# Substitutions in a minibinder against a TlpA family reductase

The target is a TlpA family protein disulfide reductase from Myxococcota.

Target sequence: MLRGLAVVAFAILGCSSPPVAREPVVVAPTSPLARVDASVDLDGRPIGTSAAPTILIVMASWCSHCHVQLAVLAEVREAYPATRILGINYKEHEEYDGRGNPQALRAYVAKTASWLRVIPADDALFEVLGRPPKIPTVFVYDASGRLVARFDRRDRAPPDATELAALLRGLGA

Starting binder sequence: NEEEILEDFEESIEMAFHYFKFDLDQLFEEYQEALRRNGGNSEEIFQEFMRFLLKDIMDHFQMLENIYEEYRRRLRQ

This is the structural model for those sequences.
């Protein structure tokens, strides 16, 4: 169990060492959360690590379906305050057809989703997330950085609060 | 007030159509990519494209209906 489990965990999650203290928490180097944790938000503040599950939403300020999904996530946040919820804003999405820009994004967040920390994603971060073609795309990760669910609007419809709550309860949130 | 509710409705409709155009552009990019990767069209590629197109249209209509129902709800309050 011990040696075999460590090898399997390394091969699947990329964990290279025993778990460290809750803060900071180190996720596997191959997990997208490793790059997320190394990112900064719109105010330049480091994201850092989390000991709880993480929900990512790929979004743009002009995206009507994203606004609906963010309202769902606001409800989830109230019910599961330890869960980390982060926005991923990819430049090509935000600036699509001249619709958004960094100022519009900041204004939208400040007005409508002030609880949400948003990462301005570069190509490298977007690539490790699998370059999802649609927005919103919602990812749910466990505390170790393992992907638990992906709601990509192709294979899986956007989640409602009940579905997200069930996932979070299954993760011990 | 009624004027603010109407303005919110109009903005929501406009935003829904902006999103729908983005949705279609992404779908077309995916279809063109599939054609390039396959070296041409196929029944399977075309049927998948049509399935996603119809889904995107249905999602758009649902969004418009939701916006209209919210508008009606606010006017009746």
């Amino acid at each position: 169990m011990l040696r075999g489990l460590a090898v399997v965990a390394f091969a699947i999650l990329g964990c290279s060492s025993p778990p460290v203290a809750r803060e900071p928490v180190v996720v596997a180097p191959t997990s997208p959360l490793a790059r997320v944790d190394a990112s900064v938000d719109l105010d330049g503040r480091p994201i850092g690590t989390s000991a709880a599950p993480t929900i990512l939403i790929v979004m743009a300020s002009w995206c009507s379906h994203c606004h609906v999904q963010l309202a769902v996530l606001a409800e989830v946040r109230e019910a599961y305050p330890a869960t980390r919820i982060l926005g991923i804003n990819y430049k090509e999405h935000e600036e699509y057809d001249g619709r958004g820009n960094p100022q519009a994004l900041r204004a939208y967040v400040a007005k409508t989703a002030s609880w949400l920390r948003v990462i301005p994603a570069d190509d490298a971060l977007f690539e490790v997330l699998g370059r999802p073609p649609k927005i919103p795309t919602v990812f749910v990760y466990d505390a170790s950085g393992r992907l638990v669910a992906r709601f990509d609007r192709r294979d899986r419809a956007p989640p409602d609060a009940t579905e997200l709550a069930a996932l979070l309860r299954g993760l011990g949130a | 007030n009624e004027e603010e509710i109407l303005e919110d409705f109009e903005e929501s409709i406009e935003m829904a159509f902006h999103y729908f155009k983005f949705d279609l552009d992404q779908l077309f990019e995916e279809y063109q990519e599939a054609l390039r990767r396959n070296g041409g069209n196929s029944e399977e590629i075309f049927q998948e494209f049509m399935r996603f197109l119809l889904k995107d249209i249905m999602d758009h209509f649902q969004m418009l209906e939701n916006i209209y129902e919210e508008y009606r709800r606010r006017l009746r309050q």

All structures and binding outcomes here are computed predictions, and none has been measured experimentally.

1. Predicted affinity for the His18→Phe variant goes up. On the binder's first helix, His18 lies against target Arg99 and forms a backbone hydrogen bond with it. Phenylalanine loses that bond but reaches Trp62, Tyr96 and Asp97 as well as Arg99, so in this pose the gain plausibly comes from covering an aromatic patch. Binder Lys21 also gains a salt bridge to target Asp97, while binder Asp59 loses one to Arg153. This variant becomes the parent.

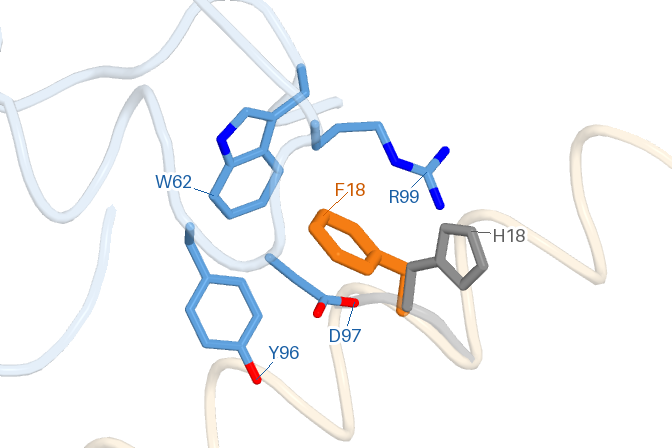
His18→Phe beside target Trp62, Tyr96, Asp97 and Arg99, with the old binder laid onto the new pose, the old side chain gray, the new one orange and target residues blue. Dashes in these pictures mark polar contacts in a single prediction; the text goes by what most predictions agree on, which may be fewer bonds.

2. Introducing Phe52→His into the binder keeps its predicted affinity about the same. Either ring, projecting from the second helix, rests against target Arg154, suggesting that this contact tolerates some polarity. The parent is retained.

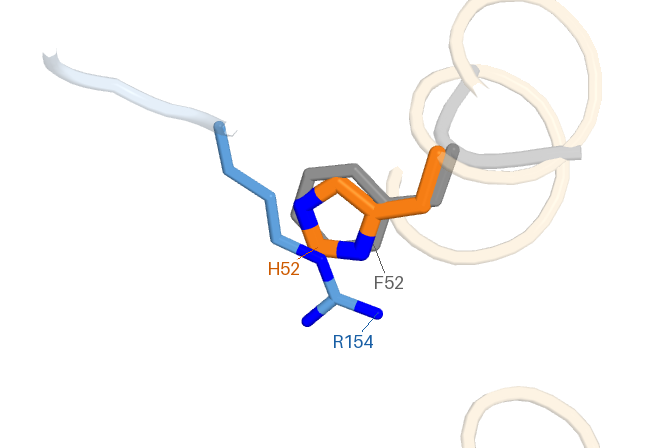
Phe52→His beside target Arg154.

3. For the Met15→Gly + Tyr19→Asp variant, modelled affinity relative to the parent rises. Both sites are on the first helix, where Met15 only grazes the target and glycine does little more. Tyr19 contacts target Trp62, Cys63 and His65, and hydrogen-bonds to Arg153 and the Ile135 backbone. Aspartate instead sits against Cys63, Ser64 and His65, hydrogen-bonding to the backbone of the last two and to the His65 side chain. These residues lie at the start of a target helix, where exposed amide groups suit a carboxylate.

The pose shifts, and binder Phe18 gives up Trp62, Tyr96 and Asp97 for a backbone hydrogen bond with Arg99. The aspartate's bonds are a plausible source of the gain, but the two substitutions are not separated here. Both are carried forward.

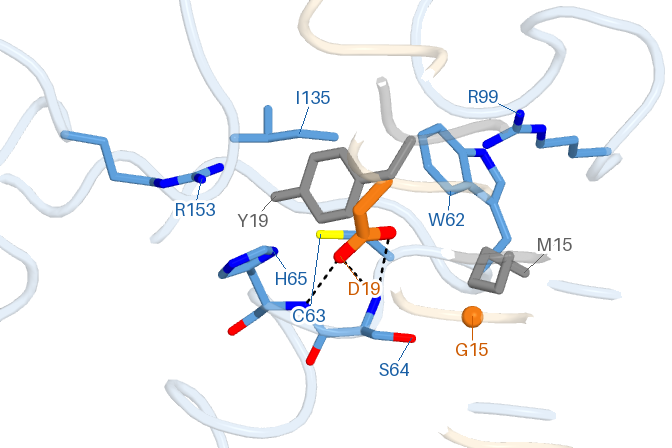
Tyr19→Asp and Met15→Gly with target Trp62, Cys63, Ser64, His65, Arg99, Ile135 and Arg153.

4. The Gly15→Gln + Phe52→Val variant is predicted to leave the binder less able to bind the target. Glutamine only brushes target Trp62 and Ser64, valine still meets Arg154, and binder Arg51 even gains a salt bridge to target Asp155. The contacts do not explain the decline, and neither substitution can be singled out. Both are discarded.

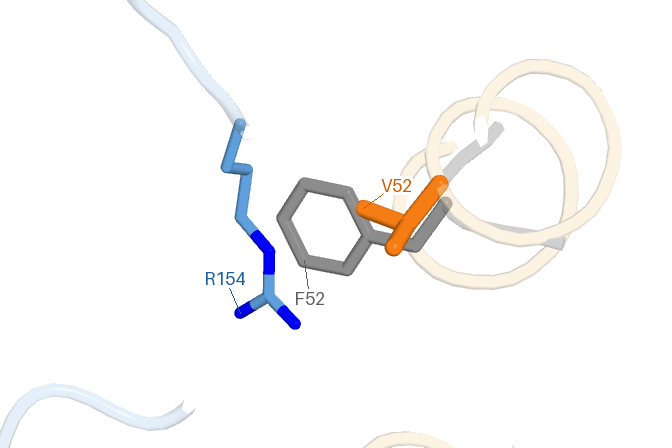
Phe52→Val beside target Arg154.

5. Predicted affinity for the Phe22→Leu + Leu27→Pro variant stays about the same. On the first helix, Phe22 lies among target Trp62, His93, Tyr96 and Ile135, and leucine keeps all but His93. Position 27 remains marginal to the interface. The pose shifts, breaking the hydrogen bonds of binder Phe18 to Arg99 and Lys21 to Tyr96, while binder Glu14 gains a salt bridge to Arg99, and Ser12 and Ala16 form backbone hydrogen bonds with target Ser64. These changes may offset one another, and the parent stands.

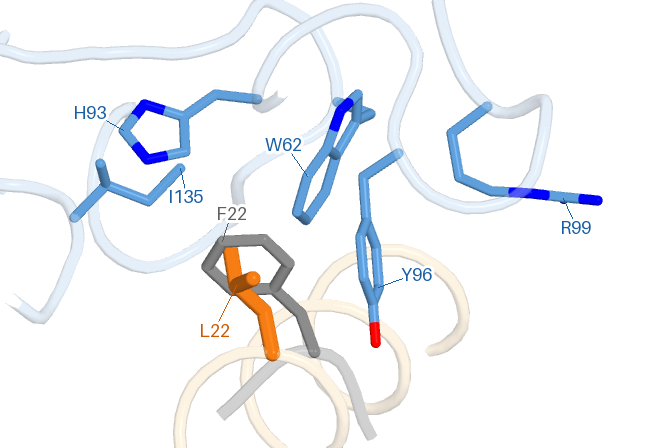
Phe22→Leu among target Trp62, His93, Tyr96, Arg99 and Ile135.

6. Introducing Arg37→Glu leaves computed affinity essentially unchanged. Neither residue at this first-helix site holds a steady contact with the target, which probably explains why reversing the charge matters so little. It is not adopted.

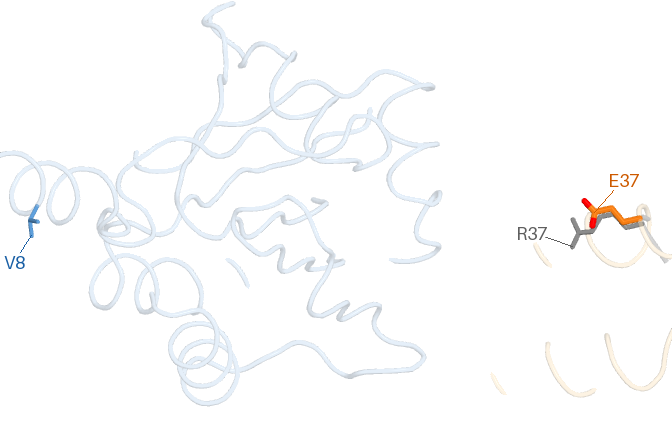
Arg37→Glu with target Val8.

7. For the Glu29→Val variant, predicted affinity stays level with the parent's. A hydrophobic side chain replaces an acid on the first helix, but neither has a lasting partner on the target. Glu29 is kept.

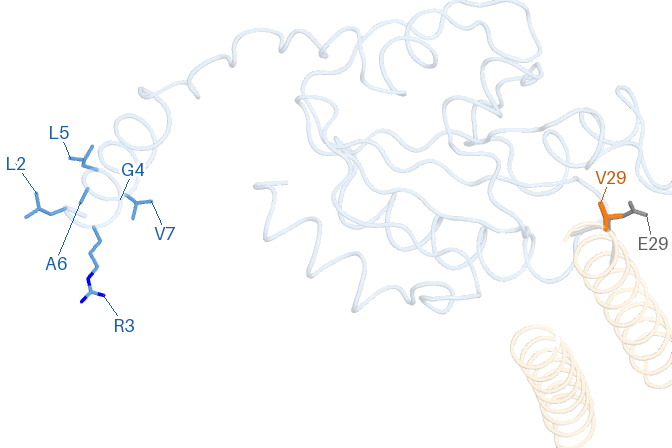
Glu29→Val with target Leu2 through Val7.

8. The Glu33→Asn variant is expected to bind about as well as the parent. One helical turn further along, neither the acid nor the shorter, neutral amide engages the target consistently. The parent is unchanged.

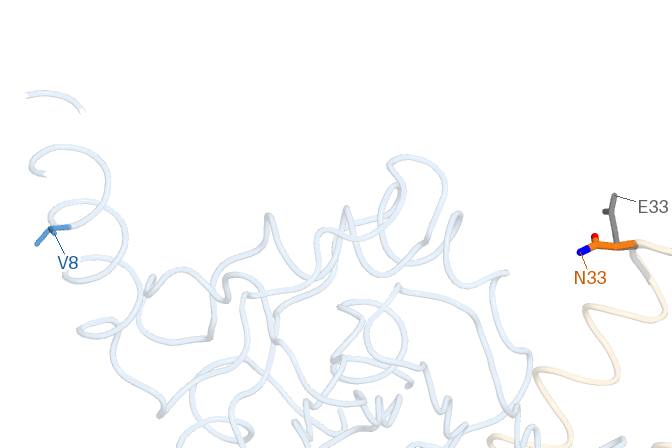
Glu33→Asn with target Val8.

9. Modelled affinity for the Glu29→Arg variant holds steady. Like glutamate and valine, arginine finds no persistent target contact, so this position appears indifferent to charge. Glu29 again remains.

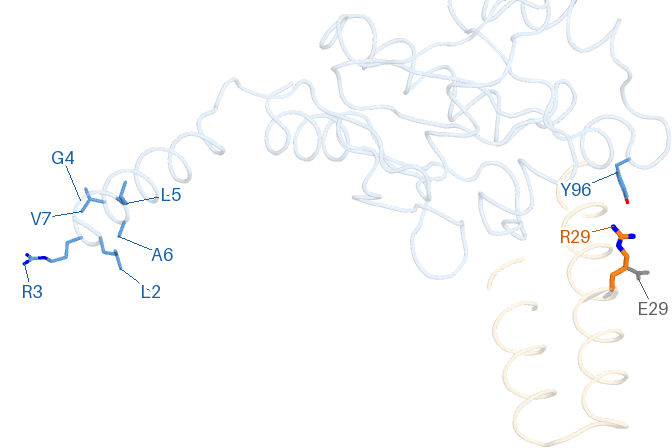
Glu29→Arg with target Leu2 through Val7 and Tyr96.

10. Introducing Met63→Phe into the binder raises its predicted affinity. In the parent, this second-helix methionine touches target Ser64 and His65. Phenylalanine keeps both and adds Val68, one turn along the same target helix. The broad, rigid ring probably covers this surface more fully, next to where binder Asp19 is bonded. This variant is the new parent.

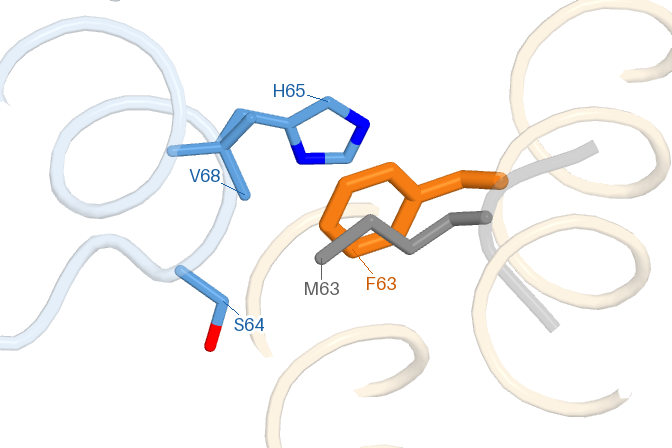
Met63→Phe against target Ser64, His65 and Val68.

11. For the Phe18→Tyr + Glu30→Arg variant, computed affinity stays level. Tyrosine preserves both the contact and the backbone hydrogen bond with target Arg99. On the first helix, Arg30 forfeits the glutamate's salt bridge to target Arg154, instead touching Pro133 and hydrogen-bonding to the backbone of Arg131 and Pro132, at the price of approaching the like charge of Arg131. Binder Asp56 picks up a salt bridge to Arg154, which may compensate. Neither substitution is kept.

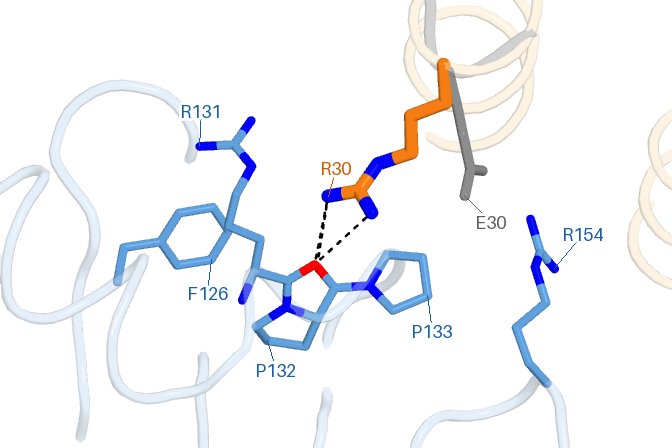
Glu30→Arg with target Phe126, Arg131, Pro132, Pro133 and Arg154.

12. The Asp19→Leu variant is predicted to bind less well than the parent. Leucine touches target Trp62 and His65, but cannot accept the hydrogen bonds that aspartate receives from Ser64 and His65. The pose shifts: binder Phe63 loses Val68, and Phe18 trades its bond with Arg99 for renewed contact with Trp62 and Tyr96. Because this substitution is made alone, it supports the inference that the aspartate's polar bonds anchor the pose. Asp19 is retained.

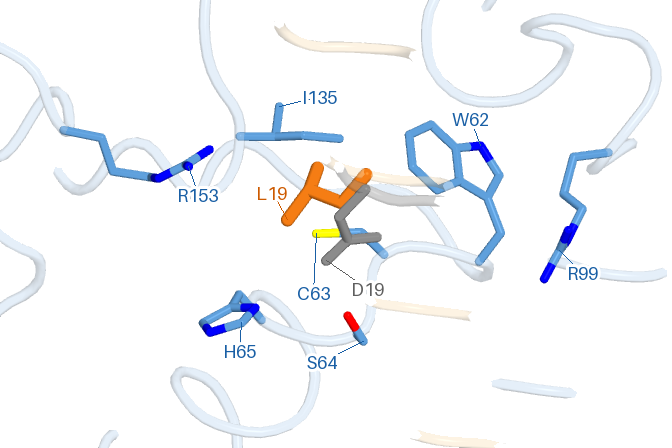
Asp19→Leu with target Trp62, Cys63, Ser64, His65, Arg99, Ile135 and Arg153.

13. Predicted affinity for the Phe52→Tyr + Glu65→Gln variant is about the same. Tyrosine lies against target Arg154 as phenylalanine does, with no new bond from its hydroxyl. Binder position 65, on the second helix, has no steady target contact in either form. The parent stands.

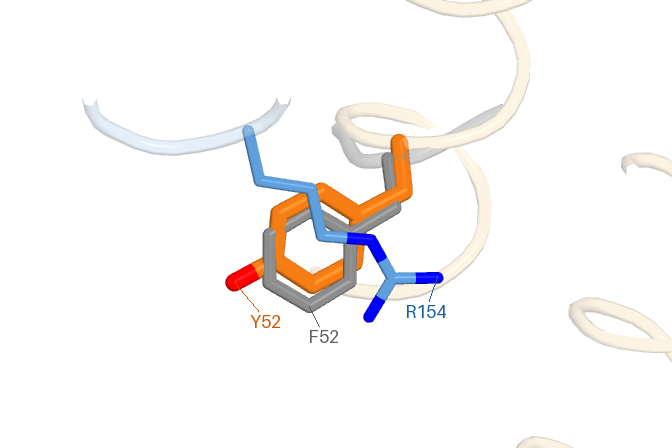
Phe52→Tyr beside target Arg154.

14. Introducing Asp23→Glu keeps modelled affinity near the parent's. From the first helix, Asp23 forms salt bridges to target Lys134 and Arg153. The longer glutamate keeps the Arg153 bridge and lies against Lys134, so either acid seems to suit this basic patch. Asp23 stays.

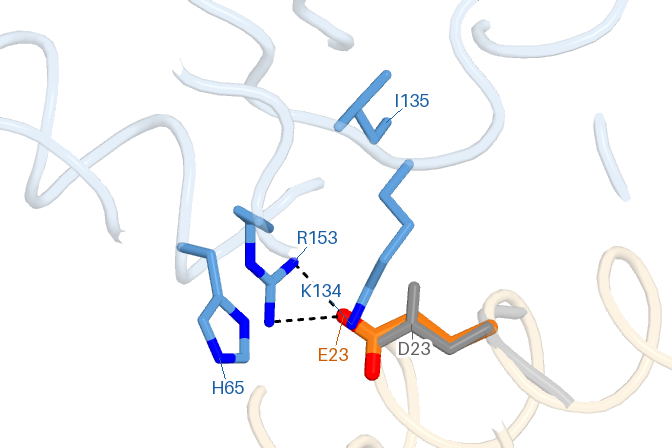
Asp23→Glu with target His65, Lys134, Ile135 and Arg153.

15. For the Glu30→Asp variant, predicted affinity stays level. The shorter acid loses the salt bridge to target Arg154 and only skims that residue and Pro133, implying that this bridge contributes little. The substitution is not carried forward.

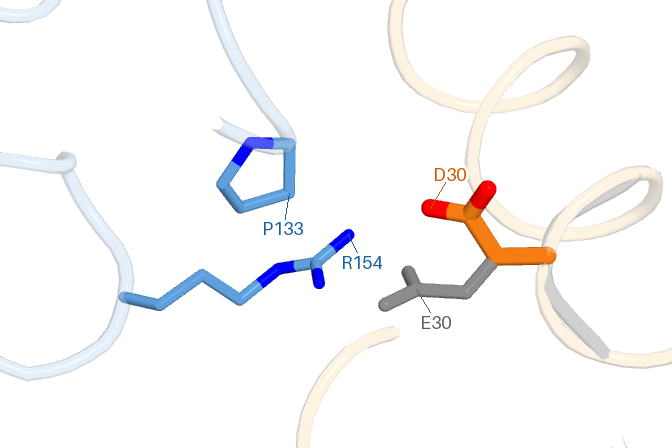
Glu30→Asp near target Pro133 and Arg154, with the old binder laid onto the new pose.

16. The Phe18→Gln variant is expected to be about as able to bind as the parent. Glutamine keeps the contact and backbone hydrogen bond with target Arg99. The ring's earlier advantage may have belonged to the earlier pose, in which it reached Trp62 and Tyr96. Phe18 remains, although it now seems replaceable.

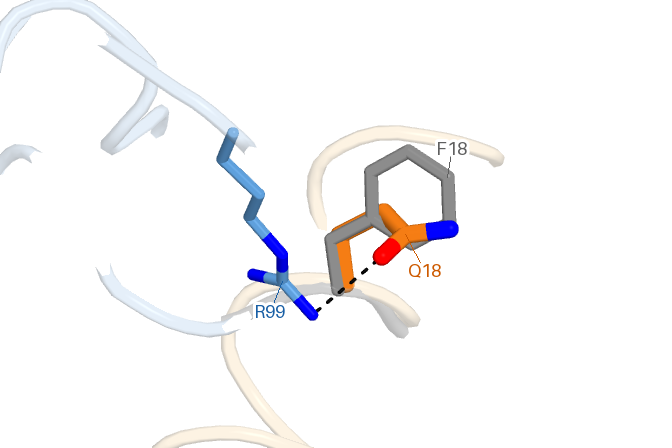
Phe18→Gln beside target Arg99.

17. Computed affinity for the Phe52→Leu variant barely moves. Leucine still rests against target Arg154, and binder Lys55 gains a hydrogen bond to that arginine's backbone. An aromatic ring therefore appears unnecessary here, though the parent is retained.

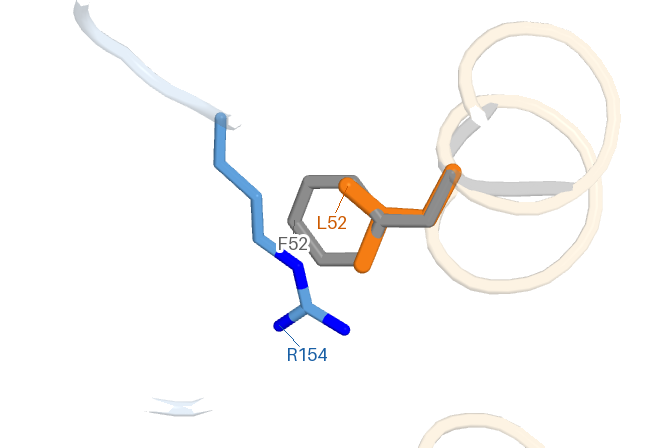
Phe52→Leu beside target Arg154, with the old binder laid onto the new pose.

18. Introducing Arg72→Leu leaves predicted affinity about where it is. This site, late in the second helix, makes no sustained target contact with either side chain, and the substitution is not adopted.

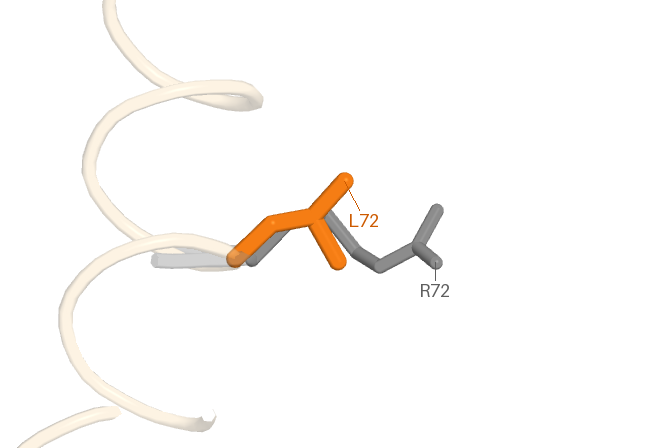
Arg72→Leu, with no target residue close enough to be drawn.

The best design is variant 10, carrying Met15→Gly + His18→Phe + Tyr19→Asp + Met63→Phe. It is predicted to bind far better than the starting design, and its interface is modelled with confidence.

Final binder sequence: NEEEILEDFEESIEGAFFDFKFDLDQLFEEYQEALRRNGGNSEEIFQEFMRFLLKDIMDHFQFLENIYEEYRRRLRQ

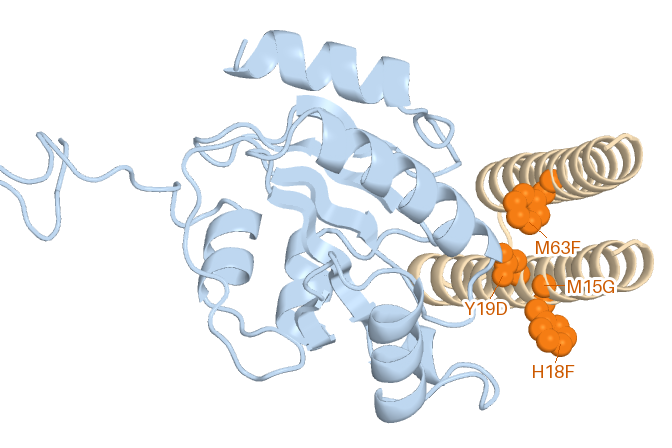
The final complex, with the target pale blue, the binder pale orange and side chains that differ from the start shown as orange spheres.

Against this target, the predictions favor a binder that grips the helix beginning at target Ser64, with an aspartate at binder position 19 accepting hydrogen bonds from Ser64 and His65, and a phenylalanine at 63 covering these residues and Val68. Glycine at 15 accompanies this arrangement, though its own contribution is unresolved. The supporting contacts come from a hydrophobic residue at binder 22 among target Trp62, Tyr96 and Ile135, hydrogen bonds from binder Lys21 and Asp25 to Tyr96, and acids at binder 23 and 56 facing target Lys134 and, for 23, Arg153.

The predictions are more permissive at binder 18, where phenylalanine, tyrosine or glutamine can meet target Arg99, and at 52, where phenylalanine, histidine, tyrosine or leucine can meet Arg154. The salt bridge from binder 30 appears dispensable, and the substitutions tried at 29, 33, 37, 65 and 72 offer no gain. The changes to avoid are replacing Asp19 with a nonpolar residue such as leucine, and combining glutamine at 15 with valine at 52.